Designing a minibinder against a Flavobacterium TonB C-terminal domain-containing protein

The binder covers a patch where a strand, its flanking loops and a neighbouring helix meet, presenting a mix of nonpolar, polar and charged side chains. This surface belongs to the target, a TonB C-terminal domain-containing protein from Flavobacterium.

Target sequence: MKKFFTFLVLLVSFAGFSQLGGEDEVYLGGEITNPKFQGGDVTNFHKYVREHFDMSKLEKPGKMVATFTVSETGTIENLRLTEFIGPTSAQEFIKIIKAAPKWEPAKKAGKPYAIKITLPLVFQKG

Starting binder sequence: SKETIEVYADLLSMNINAFINLAEEVIKKGSATEEEMEELKELSRDIPTKSQMLLDEIEDYLN

Predicted starting complex, target first:
């Protein structure tokens, strides 16, 4: 398994050596279709997280920020928290994000395109 | 507590995995975009911080 993975990485690496970064015009959003969650934009994902978050796990009011990639197949990859309230709240936040249904991936020029999402959420108690 | 240590270890592990995955992508391509370089820098900066948080929690647990 590891040897097979190593061979794949090497082959793809050689194919990618001539690439010098992203396509600047795509960064302006003109040719990228944003990823969708359950038929809507990122605000549908905000709603999904808030609806599933067990408020008894919220240690105190505050902000948590998750960063992850929506892959070309709509899976969440490279999840990490760049800001979190506390360990119990962080664990609940991570669990919900990892359990999420697949996204509809972003597209660039009609092809699936992996894109980074930064998800800030503010949590308040009643 | 042991549960808090496990969560902080998981947070560190996620940062390290994201960093390694991005590094491997950049090596495979032979180049990095400005955005990819900035993300590598952010991850590189965050890893020592999360490592220290984990160590502090272990020290508190062992007292």
């Amino acid at each position: 398994m590891k040897k097979f993975f190593t061979f794949l990485v090497l082959l793809v690496s050689f194919a990618g050596f001539s690439q010098l970064g992203g396509e600047d015009e795509v960064y302006l959003g003109g040719e990228i279709t944003n990823p969708k969650f359950q038929g809507g934009d990122v605000t549908n994902f905000h709603k999904y997280v808030r609806e599933h978050f067990d408020m008894s796990k919220l240690e105190k009011p505050g902000k948590m920020v998750a960063t992850f990639t929506v892959s070309e197949t709509g899976t969440i990859e490279n999840l990490r928290l760049t800001e979190f309230i506390g360990p119990t709240s962080a664990q609940e936040f991570i669990k919900i994000i990892k359990a999420a249904p697949k996204w509809e991936p972003a597209k660039k020029a009609g092809k699936p395109y992996a894109i980074k999402i930064t998800l800030p959420l503010v949590f308040q108690k009643g | 507590s042991k549960e808090t240590i496990e969560v902080y270890a998981d947070l560190l592990s996620m940062n390290i995995n994201a960093f390694i995955n991005l590094a491997e992508e950049v090596i495979k391509k032979g180049s990095a975009t400005e955005e990819e370089m900035e993300e590598l820098k952010e991850l590189s900066r965050d890893i020592p911080t999360k490592s220290q948080m984990l160590l502090d929690e272990i020290e508190d647990y062992l007292n």

The binder has 63 residues, so any higher residue number belongs to the target. Along binder helix 1, Thr4, Val7 and Tyr8 gather around target Pro87, Leu11 rests on Leu81 and Phe84, Met14 lies against Leu79, Arg80 and Ile94, and Ala18 and Asn21 meet Asn78. From helix 2, Glu39 and Leu43 reach Arg80, Lys50 reaches the backbone of Leu81, and Met53 leans on Phe84.

All structures here are computer models, and the effects on binding are predicted by scoring them, not measured. Each trial alters the current lead, the best binder so far, beginning with the starting design.

1. K29A and S31T change the end of binder helix 1 and the loop after it, where neither old residue holds a lasting contact with the target. Predicted binding is about the same, and the starting design remains the current lead. The binder shifts on the target, but Ala29 and Thr31 find no steady partners either.

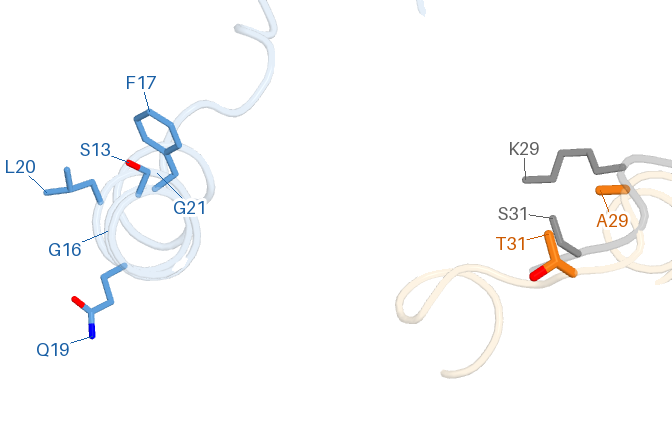
K29A and S31T with target Phe17, Gln19 and Leu20; in the close-ups, old side chains are gray, new ones orange and target residues blue. Throughout, dashed lines are the polar contacts of just the one model drawn; the text counts only contacts that most of the models share.

2. K50R replaces the helix 2 lysine that hydrogen-bonds to the backbone of target Leu81. By the score the variant is level with the current lead, and it is not kept. Arg50 preserves that bond and also lies against Phe84, while the pose shifts and binder Glu42 pairs with Arg80. Either long, basic side chain seems able to serve the backbone here.

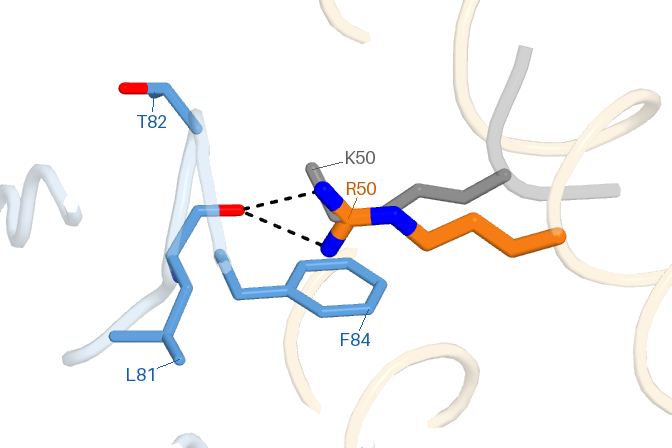
K50R with target Leu81, Thr82 and Phe84.

3. M14Y and I27Y put tyrosines into helix 1. Met14 nestles against target Leu79, Arg80 and Ile94, whereas Ile27 has no regular partner on the target. The pair is predicted to weaken binding greatly and is dropped. The variant cannot be placed reliably on the target. A rigid ring may not fit where the flexible methionine sits, though Tyr27 could also disturb the binder itself.

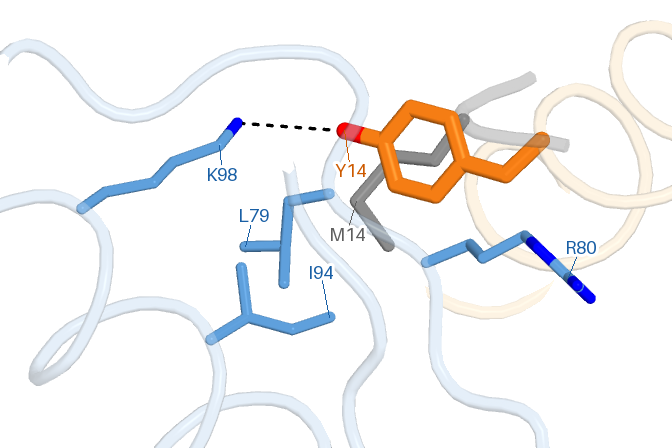
M14Y with target Leu79, Arg80, Ile94 and Lys98.

4. K29I and G30A alter the junction of helix 1 and the loop, where neither residue steadily engages the target. The result is a poorer predicted binder, so the current lead stands. The pose moves, yet the new residues make no lasting contacts that would explain the loss. One possibility is that the turn needs the backbone freedom of glycine.

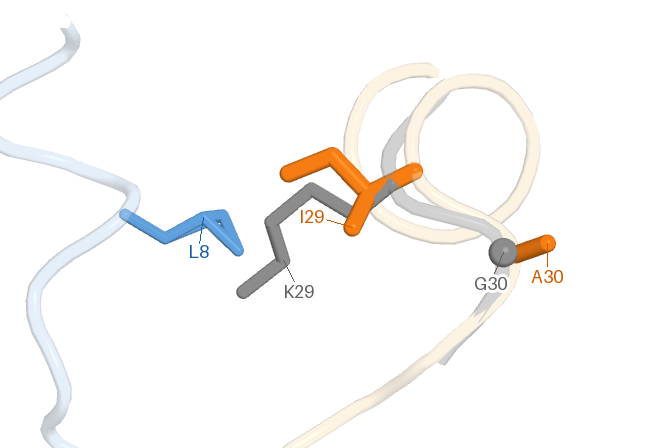
K29I and G30A with target Leu8, the old binder laid onto the new pose.

5. E35A and E39R replace two acids on helix 2: Glu35 grazes target Lys116, and Glu39 forms a salt bridge with Arg80. This variant is far inferior by the score and is discarded. No trustworthy pose emerges. Removing negative charge and adding a positive one opposite two basic target residues is probably unfavorable, although the two changes cannot be weighed separately.

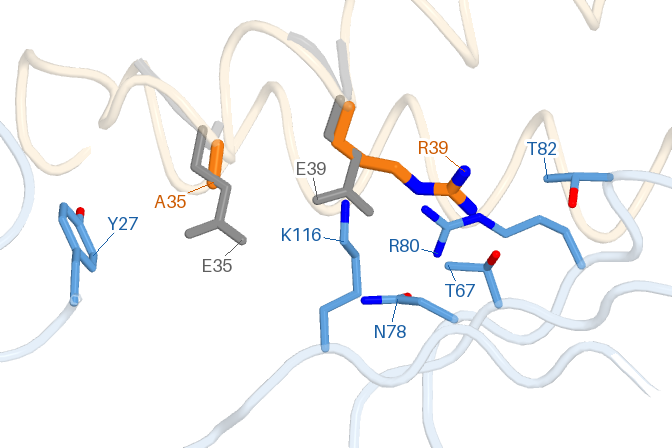
E35A and E39R laid onto the earlier design's pose, with target residues including Asn78, Arg80 and Lys116.

6. E39D shortens that same Arg80-bound glutamate by one carbon. The change is predicted to strengthen binding and enters the current lead. Asp39 switches partners, lying against target Lys116 and forming a salt bridge with it, and binder Glu35 now does likewise. Met14 loses its contact with Arg80. Since the charge is unchanged, the gain likely comes from where the shorter side chain holds it.

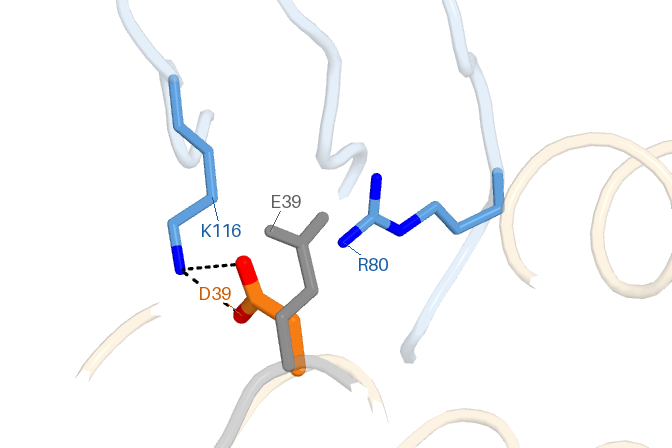
E39D with target Arg80 and Lys116.

7. N15S and D39M change a helix 1 asparagine that just brushes target Arg80 and Leu81, and the aspartate paired with Lys116. Binding is predicted to weaken, and neither change is retained. Ser15 only skims Arg80, and Met39 touches Lys116 but cannot pair with its charge. Arg80 also loses binder Leu43 while regaining Met14. The missing salt bridge is a plausible cause, but the serine may contribute.

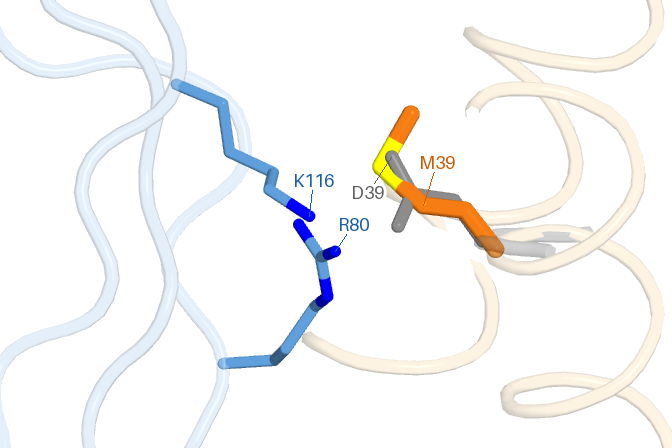
D39M with target Arg80 and Lys116.

8. N15D and A23S both fall in helix 1, where Asn15 lightly touches target Arg80 and Leu81 and Ala23 has no steady contact. The variant is superior by the score and becomes the current lead, with both changes. Asp15 forms a salt bridge with Arg80, as do binder Glu42 and Asp46, and Met14 returns to it. Ala18 loosens from Asn78, and Glu35 and Asp39 no longer pack against Lys116. Surrounding the arginine with acids from both helices appears to outweigh these losses, though this trial alone cannot exclude a role for Ser23.

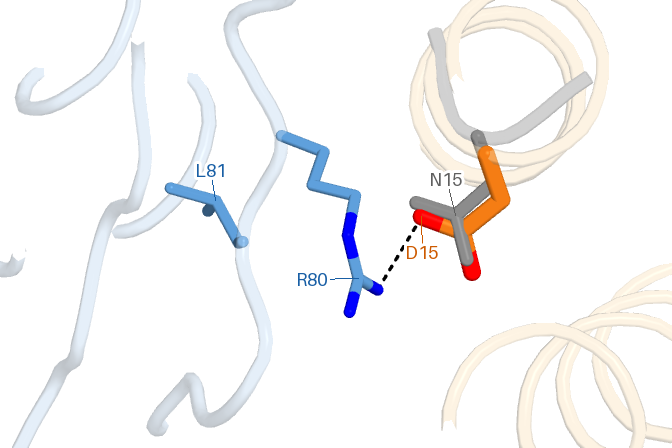
N15D with target Arg80 and Leu81.

9. I5V trims a helix 1 isoleucine that has no sustained contact with the target. Predicted binding hardly moves, and Ile5 stays. Val5 is equally uninvolved, and although binder Tyr8 picks up a contact with Phe84, this brings no clear benefit.

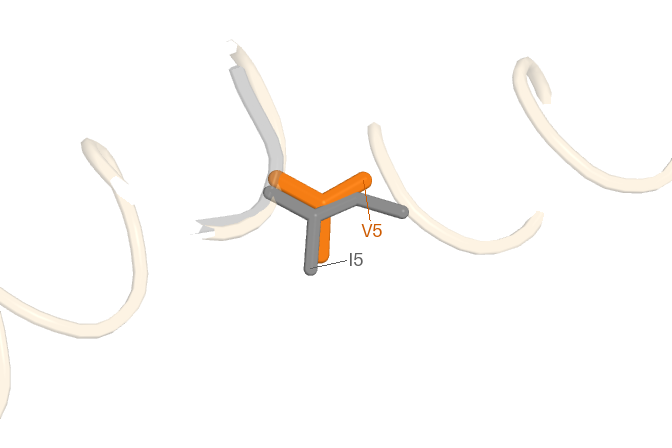
I5V, with no target residue near enough to draw.

10. D46Y exchanges a helix 2 aspartate, salt-bridged to target Arg80, for an aromatic residue. It gives a much poorer predicted binder and is rejected. Tyr46 settles against Thr82 instead, and binder Asp15 also loses its bridge to Arg80. The close approach of like charges between binder Lys50 and Arg80 disappears, evidently without compensating. This single change suggests that Asp46 helps hold the arginine where Asp15 can reach it.

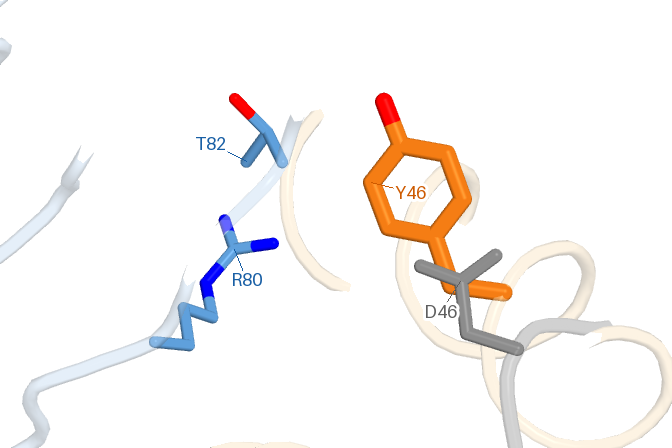
D46Y with target Arg80 and Thr82.

11. S23A and S51A replace a serine in each helix, neither in regular contact with the target. The score is essentially unchanged, so the current lead keeps both serines. The alanines also stay clear of the target; elsewhere, Tyr8 gains Phe84 and Glu35 loses its bridge to Lys116. That Ala23 can return at no evident cost suggests Ser23 added little in trial 8.

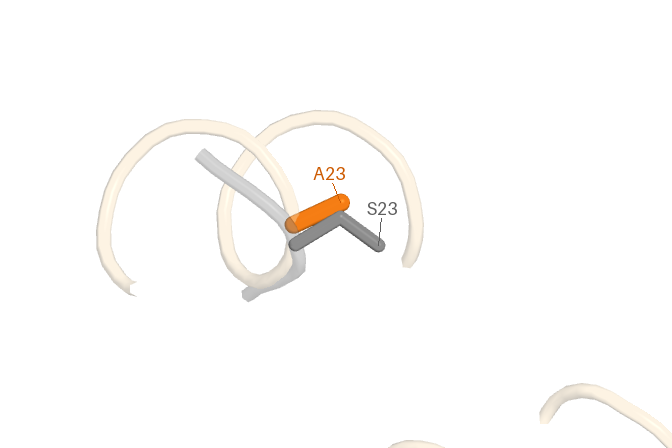
S23A, with no target residue close enough to show.

12. D15N turns the aspartate paired with target Arg80 back into its neutral amide. The reversal is predicted to weaken binding, and Asp15 is retained. Asn15 makes only glancing contact with Arg80, which also loses its bridges to binder Glu42 and Asp46 and its packing with Met14. Renewed packing by Tyr8, Ala18 and Glu35 does not make up for this. Because the two side chains are so similar in shape, the charge at position 15 is the likely source of the gain in trial 8.

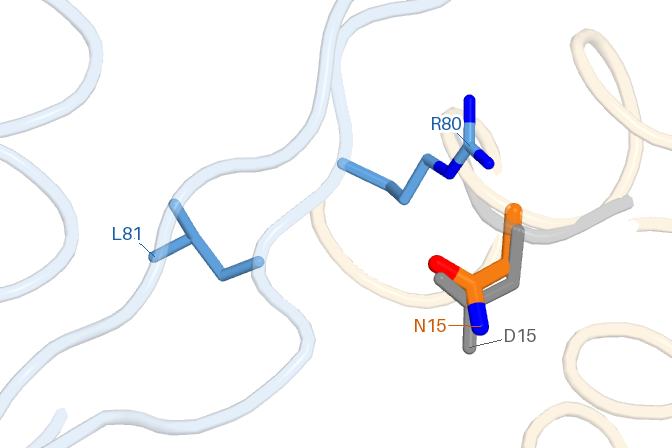
D15N with target Arg80 and Leu81.

13. Y8F and M14S remove the hydroxyl from a tyrosine resting on target Pro87 and shorten the methionine that spans Leu79, Arg80 and Ile94. By the score the variant is far inferior, and it is set aside. Phe8 contacts Phe84, Pro87 and Ala90, but Ser14 scarcely reaches Leu79 and Arg80. The binder shifts, with Val7 leaving Pro87 and Leu11 leaving Phe84 as both meet Ile94, and Asn21 loses its hydrogen bond to Asn78. Loss of the methionine's nonpolar bulk may drive this, though Y8F is not tested alone.

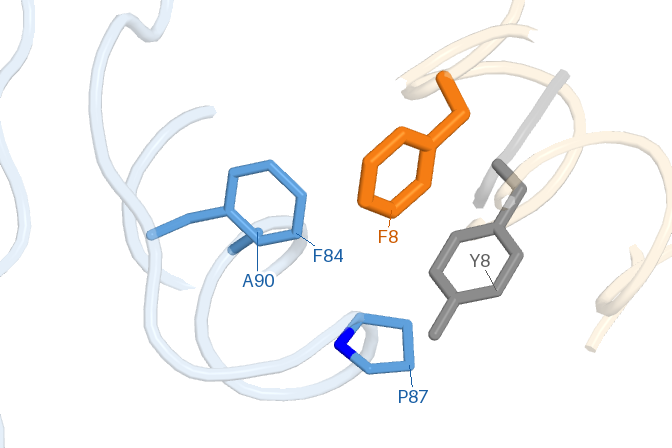
Y8F with target Phe84, Pro87 and Ala90.

14. D15S puts a small hydroxyl side chain in place of the helix 1 acid that bridges to target Arg80. This makes a poorer predicted binder and is not adopted. Ser15 only brushes the arginine, and binder Glu42 and Asp46 again lose their bridges to it, while packing returns at Asn78 and Lys116. Serine behaves much like asparagine, implying that polarity without charge is not enough here.

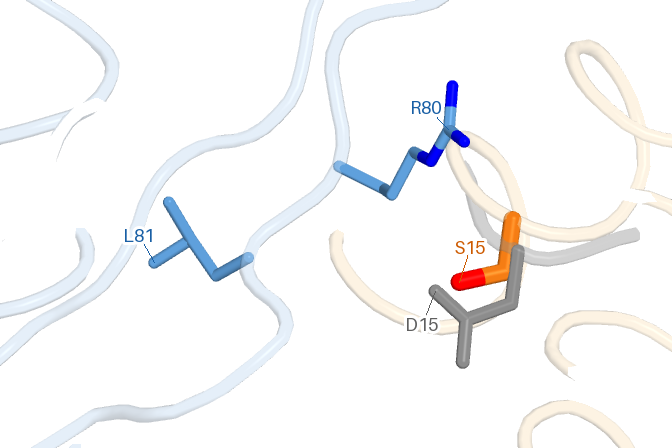
D15S with target Arg80 and Leu81.

15. A18N and L43H change one residue on each helix: Ala18 is in marginal contact with target Asn78 and Arg80, and Leu43 lies against Arg80. Together they are predicted to weaken binding sharply, and the current lead is unchanged. Asn18 packs against both target residues and hydrogen-bonds to the Asn78 backbone, while His43 touches and hydrogen-bonds to Arg80. Apart from a lost bridge between binder Glu35 and Lys116, the contacts do not explain the result. Burying polar groups may cost more than their new bonds repay.

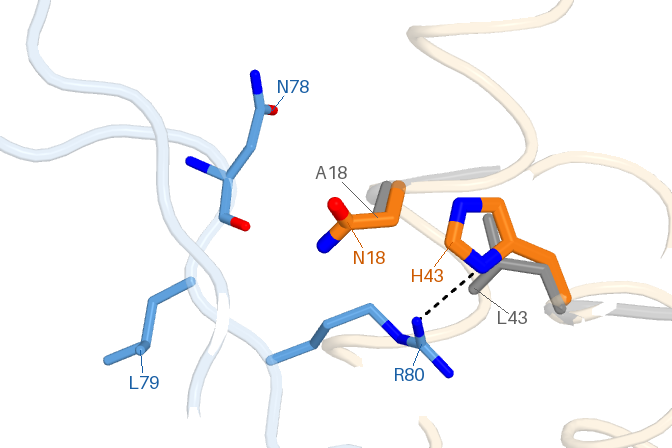
A18N and L43H with target Asn78, Leu79 and Arg80.

16. V7I and A18I enlarge two helix 1 residues, the valine against target Pro87 and Gln91 and the alanine that just reaches Asn78 and Arg80. The variant is a better predicted binder, and both changes pass into the current lead. Ile7 keeps the valine's partners, and Ile18 now packs against Asn78 and Arg80, although binder Asn21 loses its hydrogen bond to Asn78 and Glu35 its bridge to Lys116. Fuller nonpolar packing probably accounts for the gain, but neither isoleucine can be credited alone.

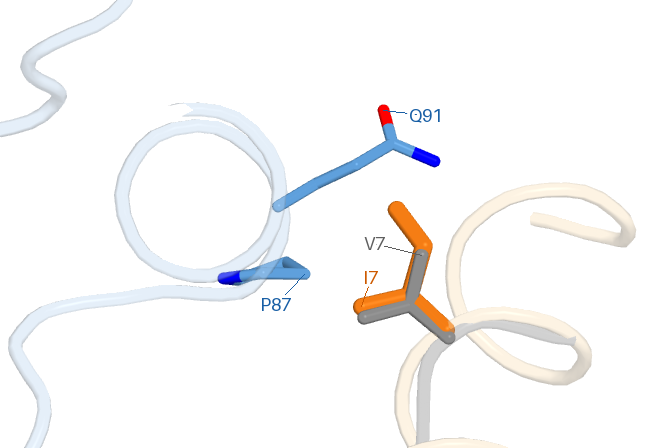
V7I with target Pro87 and Gln91, the old binder laid onto the new pose.

17. T33K adds a positive charge in the binder's loop, where Thr33 has no lasting target partner. It is predicted to leave binding much as it is and is not carried forward. Lys33 finds no partner either, which presumably explains the indifference.

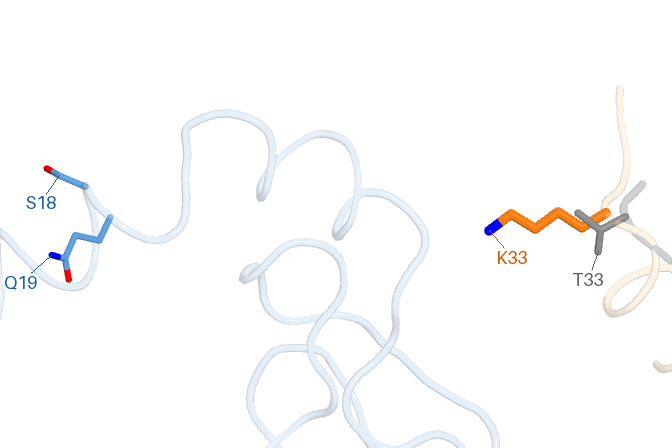
T33K with target Ser18 and Gln19.

18. E24K reverses the charge of a helix 1 residue that does not steadily touch the target. The variant is about equal by the score, and Glu24 stays. Lys24 remains out of contact, and Met14 slips off Arg80 without evident cost. Charge seems to matter chiefly where it faces a partner.

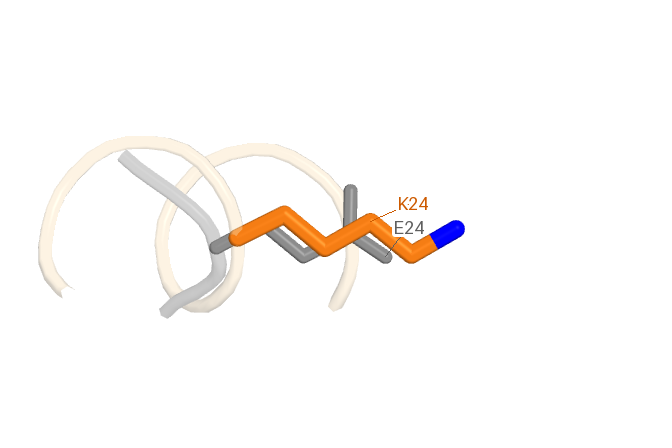
E24K, with no target residue within drawing range.

19. Y8I and M14I substitute isoleucine for the tyrosine on target Phe84 and Pro87 and for the methionine on Leu79, Arg80 and Ile94. The outcome is a far poorer predicted binder, which is not kept. Ile8 has no stable contact, Ile14 retains only Arg80, and binder Leu11 comes away from Leu81. New contacts from Asp39 and Glu42 to Lys116 do not offset this. The shorter, branched side chains probably cannot reach the nonpolar surface, though the share of each is unknown.

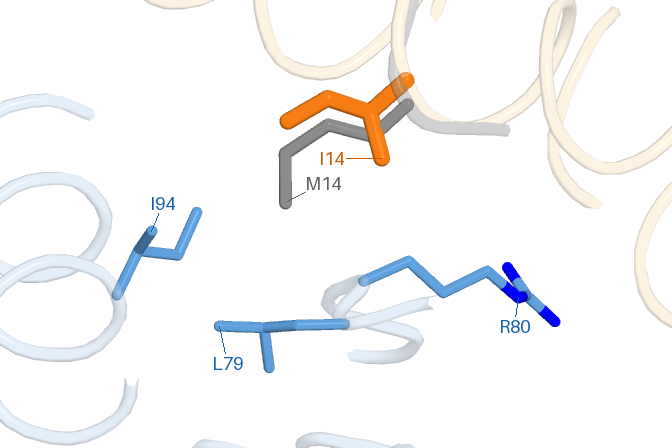
M14I with target Leu79, Arg80 and Ile94.

The best design overall comes from trial 16 and carries V7I, N15D, A18I, A23S and E39D. It is a far better predicted binder than the starting design, and its interface is modelled with confidence.

Final binder sequence: SKETIEIYADLLSMDINIFINLSEEVIKKGSATEEEMEDLKELSRDIPTKSQMLLDEIEDYLN

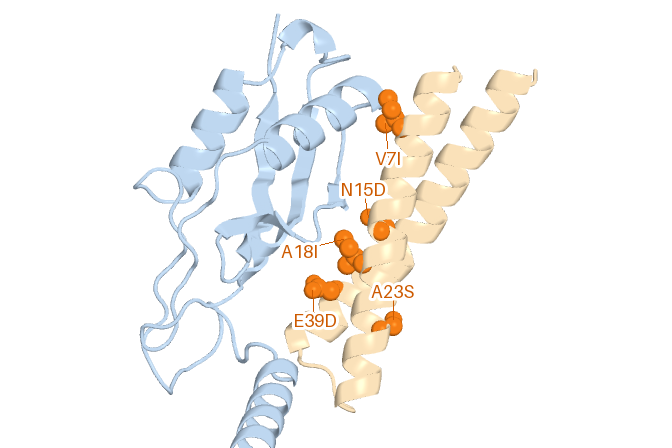
The whole final complex, with the target pale blue, the binder pale orange and side chains that differ from the start as orange spheres.

The predictions favor a binder that surrounds target Arg80 with acids from both helices. Binder Asp15 and Asp46 have the clearest support, since replacing either alone is predicted to weaken binding, and Glu42 joins them in the model. At position 39, aspartate paired with target Lys116 is preferred to glutamate. At position 50, lysine or arginine can supply the hydrogen bond to the Leu81 backbone. The final model still holds like charges close together, binder Lys50 near Arg80 and binder Glu34 near target Glu25.

Alongside the charges, the predictions favor nonpolar packing along helix 1: Ile7 and an aromatic residue at position 8 over target Pro87, Leu11 on Leu81 and Phe84, a long, flexible Met14 reaching Leu79 and Ile94, and Ile18 against Asn78 and Arg80. Leu43 and Met53 complete this face from helix 2. The evidence here is less direct, resting on paired changes or, for Leu11 and Met53, on modelled contacts alone.

The models argue against neutral residues at binder positions 15 and 46 and against giving up the acid at 39. Every variant that replaces Met14 is a far poorer predicted binder, as is the one with polar residues at both 18 and 43. Changes outside the interface bring no evident predicted gain, and the pair that removes the loop's Gly30 suggests they can still carry a cost.